# Substitutions in a nanobody designed against an anti-sigma factor antagonist

The target was an anti-sigma factor antagonist from Candidatus Omnitrophota.

Target sequence: MHVAITEHSGVTVINIKGDIDINNSPEMKKFFDQVVREKRDKVLINLELVDYVDSSGLATLVEIYKKLRVYGGKLKLAKLSLKVKGLFEITKLNKLFDIVETESELYNFS

Starting nanobody (VHH), numbered sequentially along the chain: EVQLVESGGGLVQAGGSLRLSCVASGIAIKGAVMAWYRQPPGNERDWVATILADATVYADSVKGRFTVSRDNAKNTLYLQMNSLEPEDTATYYCWDVSRGIWGQGTLVTVSS

Co-folded model of the target and the binder:
Amino acid sequence: MHVAITEHSGVTVINIKGDIDINNSPEMKKFFDQVVREKRDKVLINLELVDYVDSSGLATLVEIYKKLRVYGGKLKLAKLSLKVKGLFEITKLNKLFDIVETESELYNFS
Amino acid sequence: EVQLVESGGGLVQAGGSLRLSCVASGIAIKGAVMAWYRQPPGNERDWVATILADATVYADSVKGRFTVSRDNAKNTLYLQMNSLEPEDTATYYCWDVSRGIWGQGTLVTVSS
């Protein structure tokens, strides 16, 4: 798993490559906690290059969602693969997150 | 063997409250993706809530009235149901999403 943080139009973009599981979720959480400590108000997690997420990965995504909401920060998840999208749908976690797919949606946090 | 057993259902008047329990055996519920579903008489199962770690997501029809929680020491998932309406009448099921395992259900009847 590889994580790269970039900026685009005032949006903090967290780009993740590889599977998200119990073995690497603690590393991913360190990047998420840094973004929260910096009180970033617009956060986009790009999942385009992620093919698998387990329960540990889901919990880590839920945790940053909750932490951002404490100070009014906003979270989007972008470009879920079909497999990952199916996981979100069966768990109904797709109702929790703002999930976007098109370029026009990525950076418009209103 | 993984087993989920619901209890706490019964007859309650509209405006009342109930707390349902789902006791798990064969797995720990700590950190698991668990859900509550309900099946109204003559209808399909409808999603009620999902819990992962300490995060919960609720169906719009129950948001603000129902609360999911868990007790890791008792390996038990709870559904606190407040301000019950006749439309909440259903058999309630807990579901281990990861294993695809359902409990046998507990009937809740809300009278007007």

All structures and outcomes described here were predicted computationally, and none was checked by experiment.

Variant 1. A55H, in the binder's CDR2, underperformed the starting design in silico. The alanine had only grazed target V62 and K66, whereas histidine lay against target V62 and E63. Contacts shifted elsewhere too: the backbone of binder T56 gained a hydrogen bond to target K66, but binder V33 traded target T91 for S55, and binder V57 lost target K95. The larger ring may have nudged the nanobody out of a better seating. The starting sequence remained the working design.

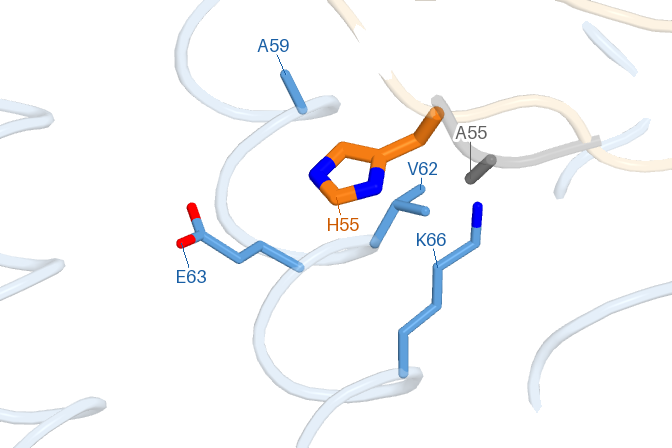
A55H beside target A59, V62, E63 and K66, with the old side chain in gray, the new one in orange and target residues in blue. The close-ups each come from a single predicted structure, whose polar contacts are dashed; the discussion ignores those that don't recur across predictions.

Variant 2. W95I, in CDR3, was predicted to destabilize the complex severely. The tryptophan had rested against I90 in a target helix, and with isoleucine no reliable binding arrangement emerged. Both side chains are hydrophobic, so the breadth and reach of the indole probably mattered more than its nonpolar character alone.

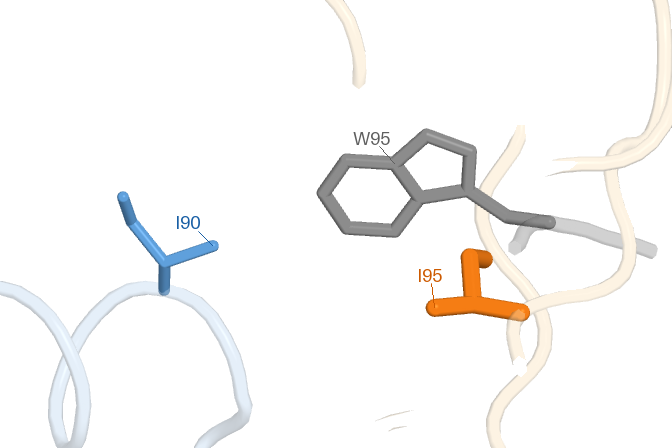
W95I shown with target I90.

Variant 3. With T50Q in CDR2, the nanobody was predicted to bind far worse. Threonine had formed a hydrogen bond to the backbone of target T91, while the glutamine variant could not be placed with confidence. Glutamine can also form hydrogen bonds, but its amide lies farther from the main chain and probably overshot so close a partner.

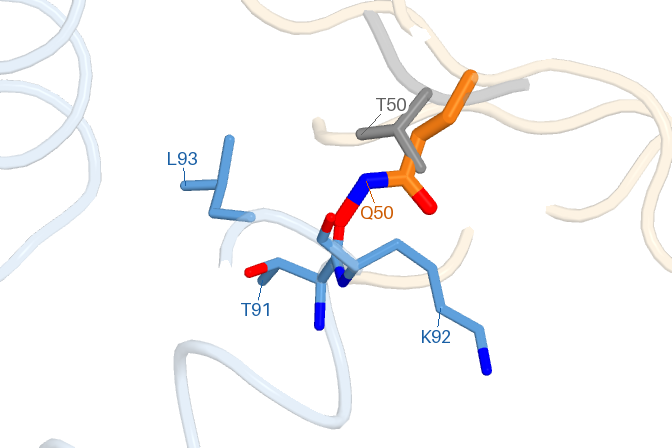
T50Q near target T91, K92 and L93.

Variant 4. T50V, at the same position, underperformed by a wide margin in silico. Valine is nearly the same shape as threonine but has a methyl in place of the hydroxyl, so it could not supply the hydrogen bond to the target T91 backbone. No convincing complex was obtained, suggesting that the hydroxyl itself was important.

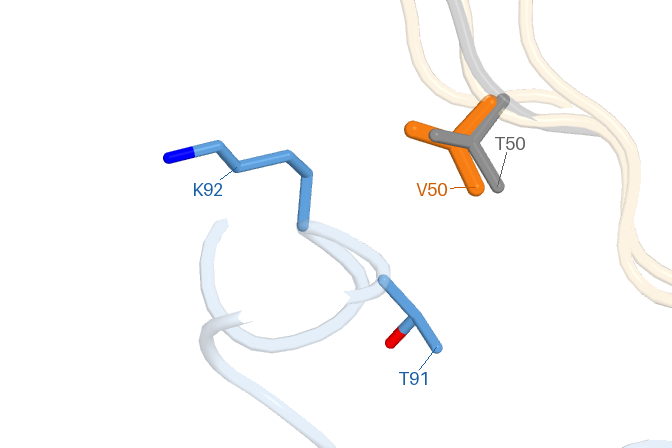
T50V superimposed on the working design's pose, with target T91 and K92.

Variant 5. The CDR2 substitution V57K was predicted to destabilize the complex greatly. Valine had sat against target K95 and L96, and the lysine variant had no well-defined binding mode. A likely reason was that it exchanged a compact hydrophobic group for a positive charge close to target K92 and K95.

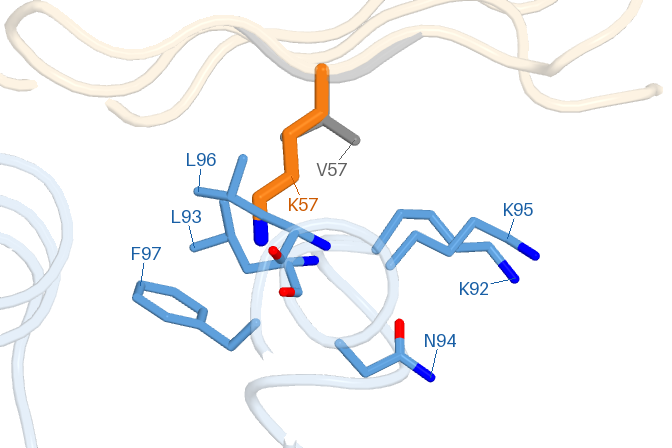
V57K overlaid on the working design's pose, alongside target residues K92 to F97.

Variant 6. T50S was predicted to bind better and became the working design. Serine preserved the hydrogen bond to the target T91 backbone. Elsewhere, binder V57 reached target K92, binder V97 met target T91, and the backbone of binder G31 formed a hydrogen bond with target S55. Taken with the glutamine and valine results, this pointed to a need for a hydroxyl on a short side chain. Shedding the methyl may have let the surfaces settle closer.

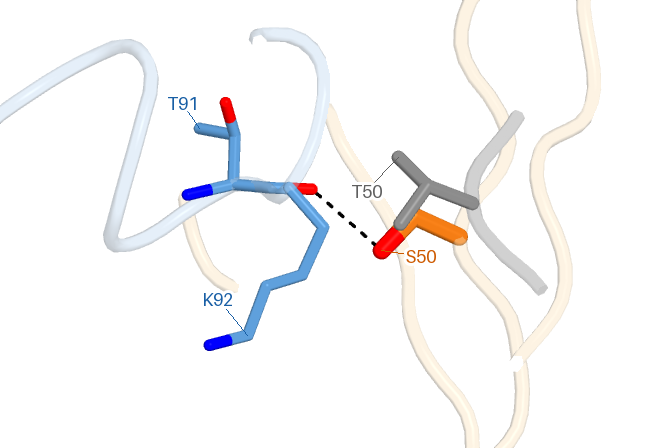
T50S next to target T91 and K92.

Variant 7. A53L, added in CDR2 on top of T50S, was predicted to stabilize the complex. Alanine had made no persistent contact, whereas leucine extended to A59, V62 and E63 on a target helix. It plausibly covered the nonpolar surface offered by the first two and by the aliphatic stem of the glutamate. The working design now carried both T50S and A53L.

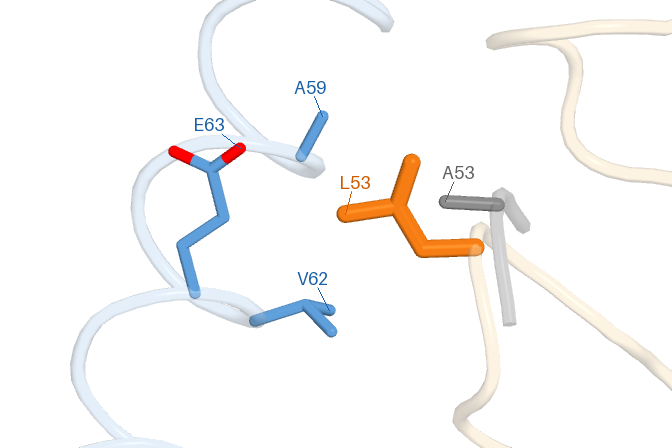
A53L with target A59, V62 and E63.

Variant 8. A28S, in CDR1, performed about the same as the working design in silico. Neither alanine nor serine engaged the target consistently, so the added hydroxyl apparently had no partner across the interface. The substitution was not carried forward.

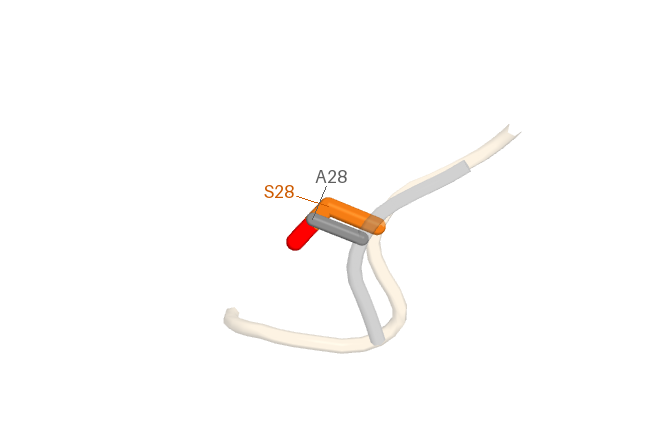
A28S, with no target residue near enough to draw.

Variant 9. V33L, also in CDR1, was predicted to bind much worse. Leucine kept valine's contact with target T91 and added target L93, and binder Y37 gained a hydrogen bond to the target I90 backbone. However, binder L52 lost target L93, binder L53 lost target V62, and binder V57 lost target K95. The longer side chain seemed to win its new contact by displacing CDR2.

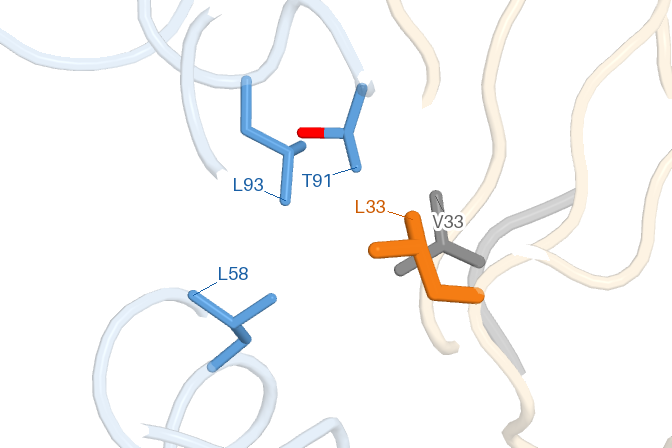
V33L among target L58, T91 and L93.

Variant 10. In CDR2, L52I markedly underperformed in silico. Leucine had nestled among target L58, A59, V62 and L93, and isoleucine kept all of these except V62. Binder L53 also came away from target V62, and binder V57 from target K92. Because the two side chains are isomers, shape was the likely cause: branching nearer the backbone may have disturbed the fit of the whole loop.

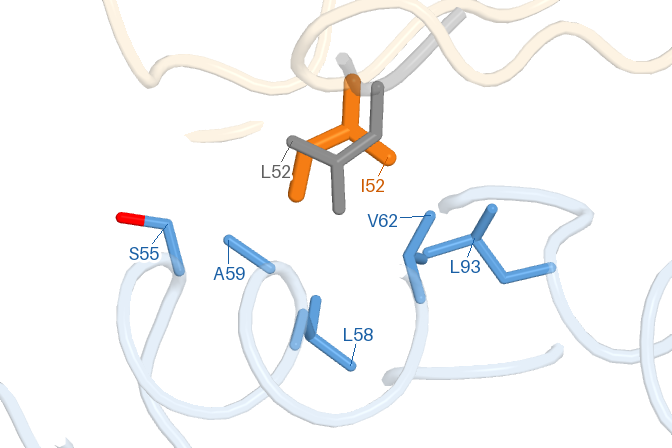
L52I with target S55, L58, A59, V62 and L93.

Variant 11. V57R was predicted to destabilize the complex sharply. In the working design the valine touched target K92, K95 and L96, but with arginine no trustworthy pose was found. This echoed V57K and supported the inference that a long, positively charged side chain suited this lysine-bearing patch poorly.

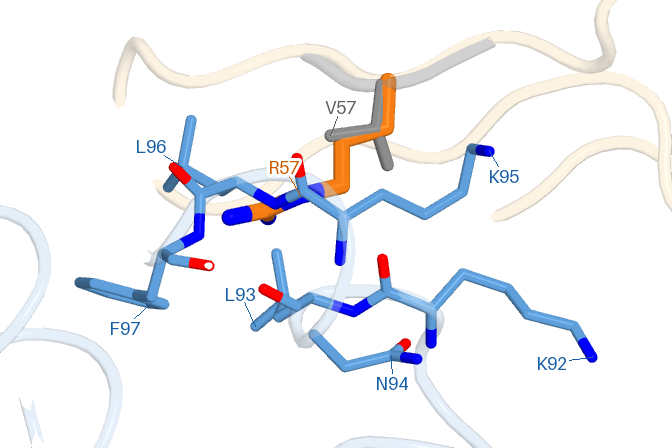
V57R superimposed on the working design's pose, beside target residues K92 to F97.

Variant 12. The L53G variant was predicted to bind far worse. Glycine removed the side chain that had covered target A59, V62 and E63, and the nanobody's placement became uncertain. Since alanine had supported a complex here without steady contacts, lost packing was probably only part of the explanation, and glycine may also have made CDR2 too flexible.

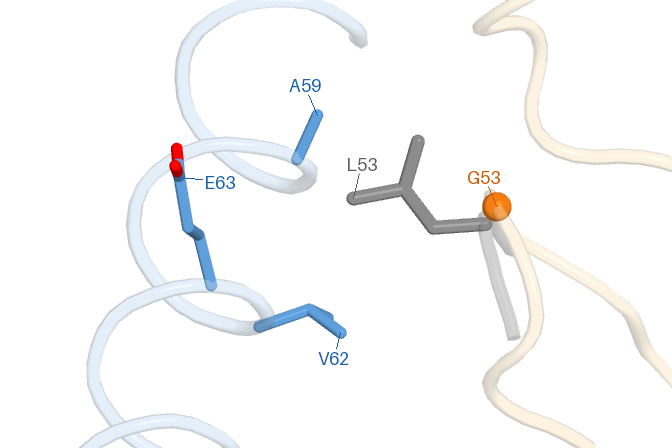
L53G opposite target A59, V62 and E63.

Variant 13. V57W underperformed the working design in silico. Tryptophan retained valine's contacts with target K92 and L96, exchanged target K95 for L93, and formed hydrogen bonds to the backbone of target T91 and K92. Meanwhile, binder S50 lost its own bond to target T91, and binder L52 lost target L93. The bulky ring appeared to compete with its neighbors for partners they already served.

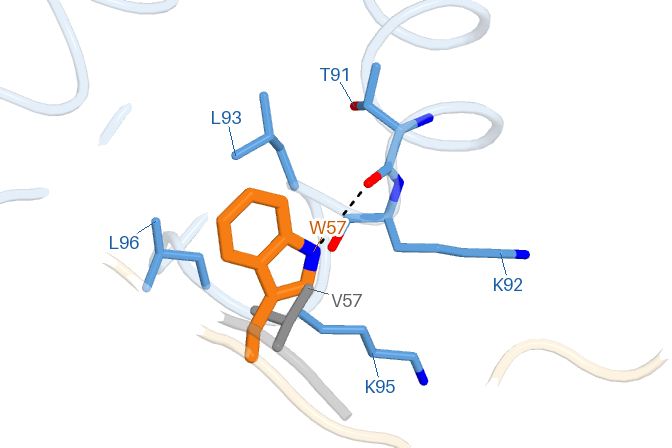
V57W with target T91, K92, L93, K95 and L96.

Variant 14. S98K, in CDR3, was predicted to destabilize the complex. The serine, hydrogen-bonded to target S55 in the starting design, only brushed it by this stage. Lysine found no lasting partner, and binder L53 lost contact with target V62. These small changes did not clearly explain the result.

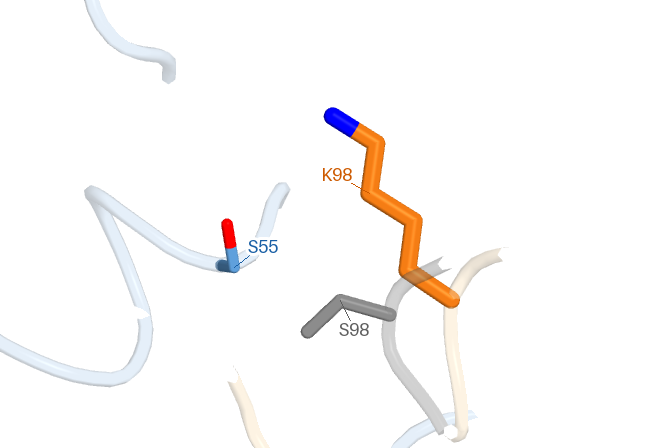
S98K shown with target S55.

Variant 15. V33F fell far short of the working design in silico. Valine had leaned on target T91, whereas phenylalanine left the complex without a dependable arrangement. Together with V33L, this suggested that the position had little room for anything larger than valine.

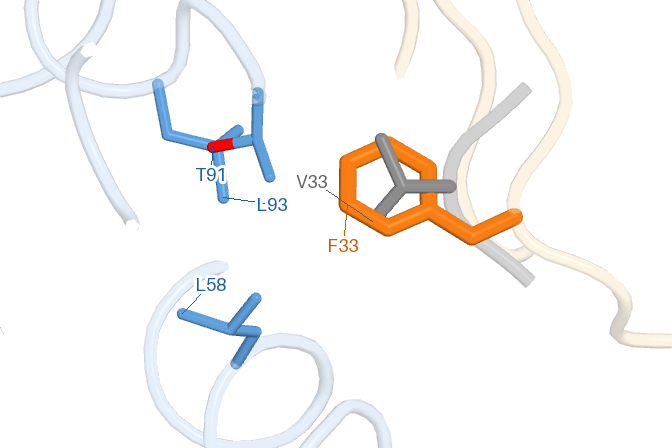
V33F near target L58, T91 and L93.

Variant 16. G31Q, in CDR1, left predicted binding essentially unchanged. Glycine and glutamine each made only glancing contact with target S55, so the added side chain presumably contributed little to the interface. It was not kept.

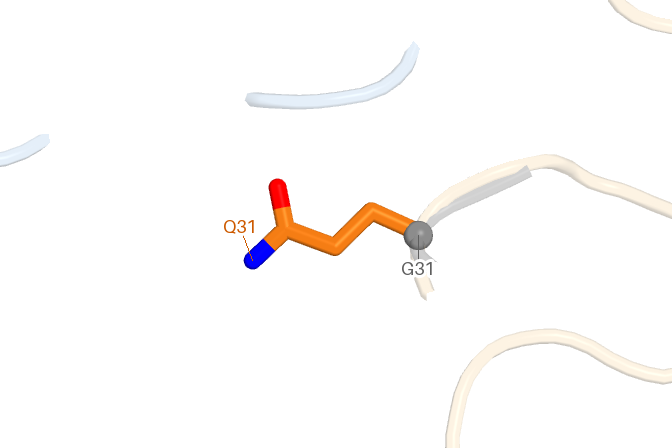
G31Q, with no target residue within drawing range.

The best design overall was variant 7, carrying T50S and A53L. It had a confidently modelled interface and was predicted to bind far better than the starting nanobody.

Final sequence: EVQLVESGGGLVQAGGSLRLSCVASGIAIKGAVMAWYRQPPGNERDWVASILLDATVYADSVKGRFTVSRDNAKNTLYLQMNSLEPEDTATYYCWDVSRGIWGQGTLVTVSS

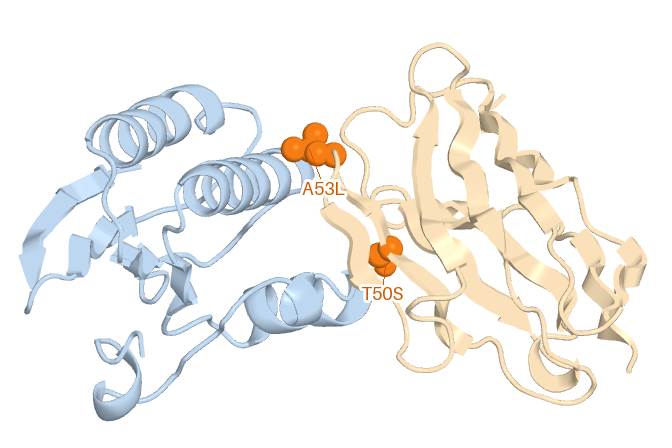
The whole final complex, with the target in pale blue, the binder in pale orange and the side chains introduced by T50S and A53L as orange spheres.

The predictions favored a binder whose CDR2 fitted closely against the target's helices. Binder position 50 needed a short hydroxyl-bearing side chain for the target T91 backbone, with serine preferred to threonine. Leucines at binder positions 52 and 53 together covered target L58, A59, V62, E63 and L93. Among the residues tried, valine did best at binder position 33, against target T91, and at binder position 57, against target K92, K95 and L96. Target I90 was better served by tryptophan than by isoleucine at binder position 95. Binder W47, A55 and V97 added packing, and binder D54 formed a salt bridge with target K66, although of these only A55 was varied.

The predictions disfavored extra bulk at binder positions 33, 55 and 57, positive charge at 57 and 98, glutamine or valine at 50, isoleucine at 52 and glycine at 53. The peripheral substitutions at 28 and 31 made little difference. Overall, they favored new contacts that left the existing ones intact over those gained at a neighbor's expense.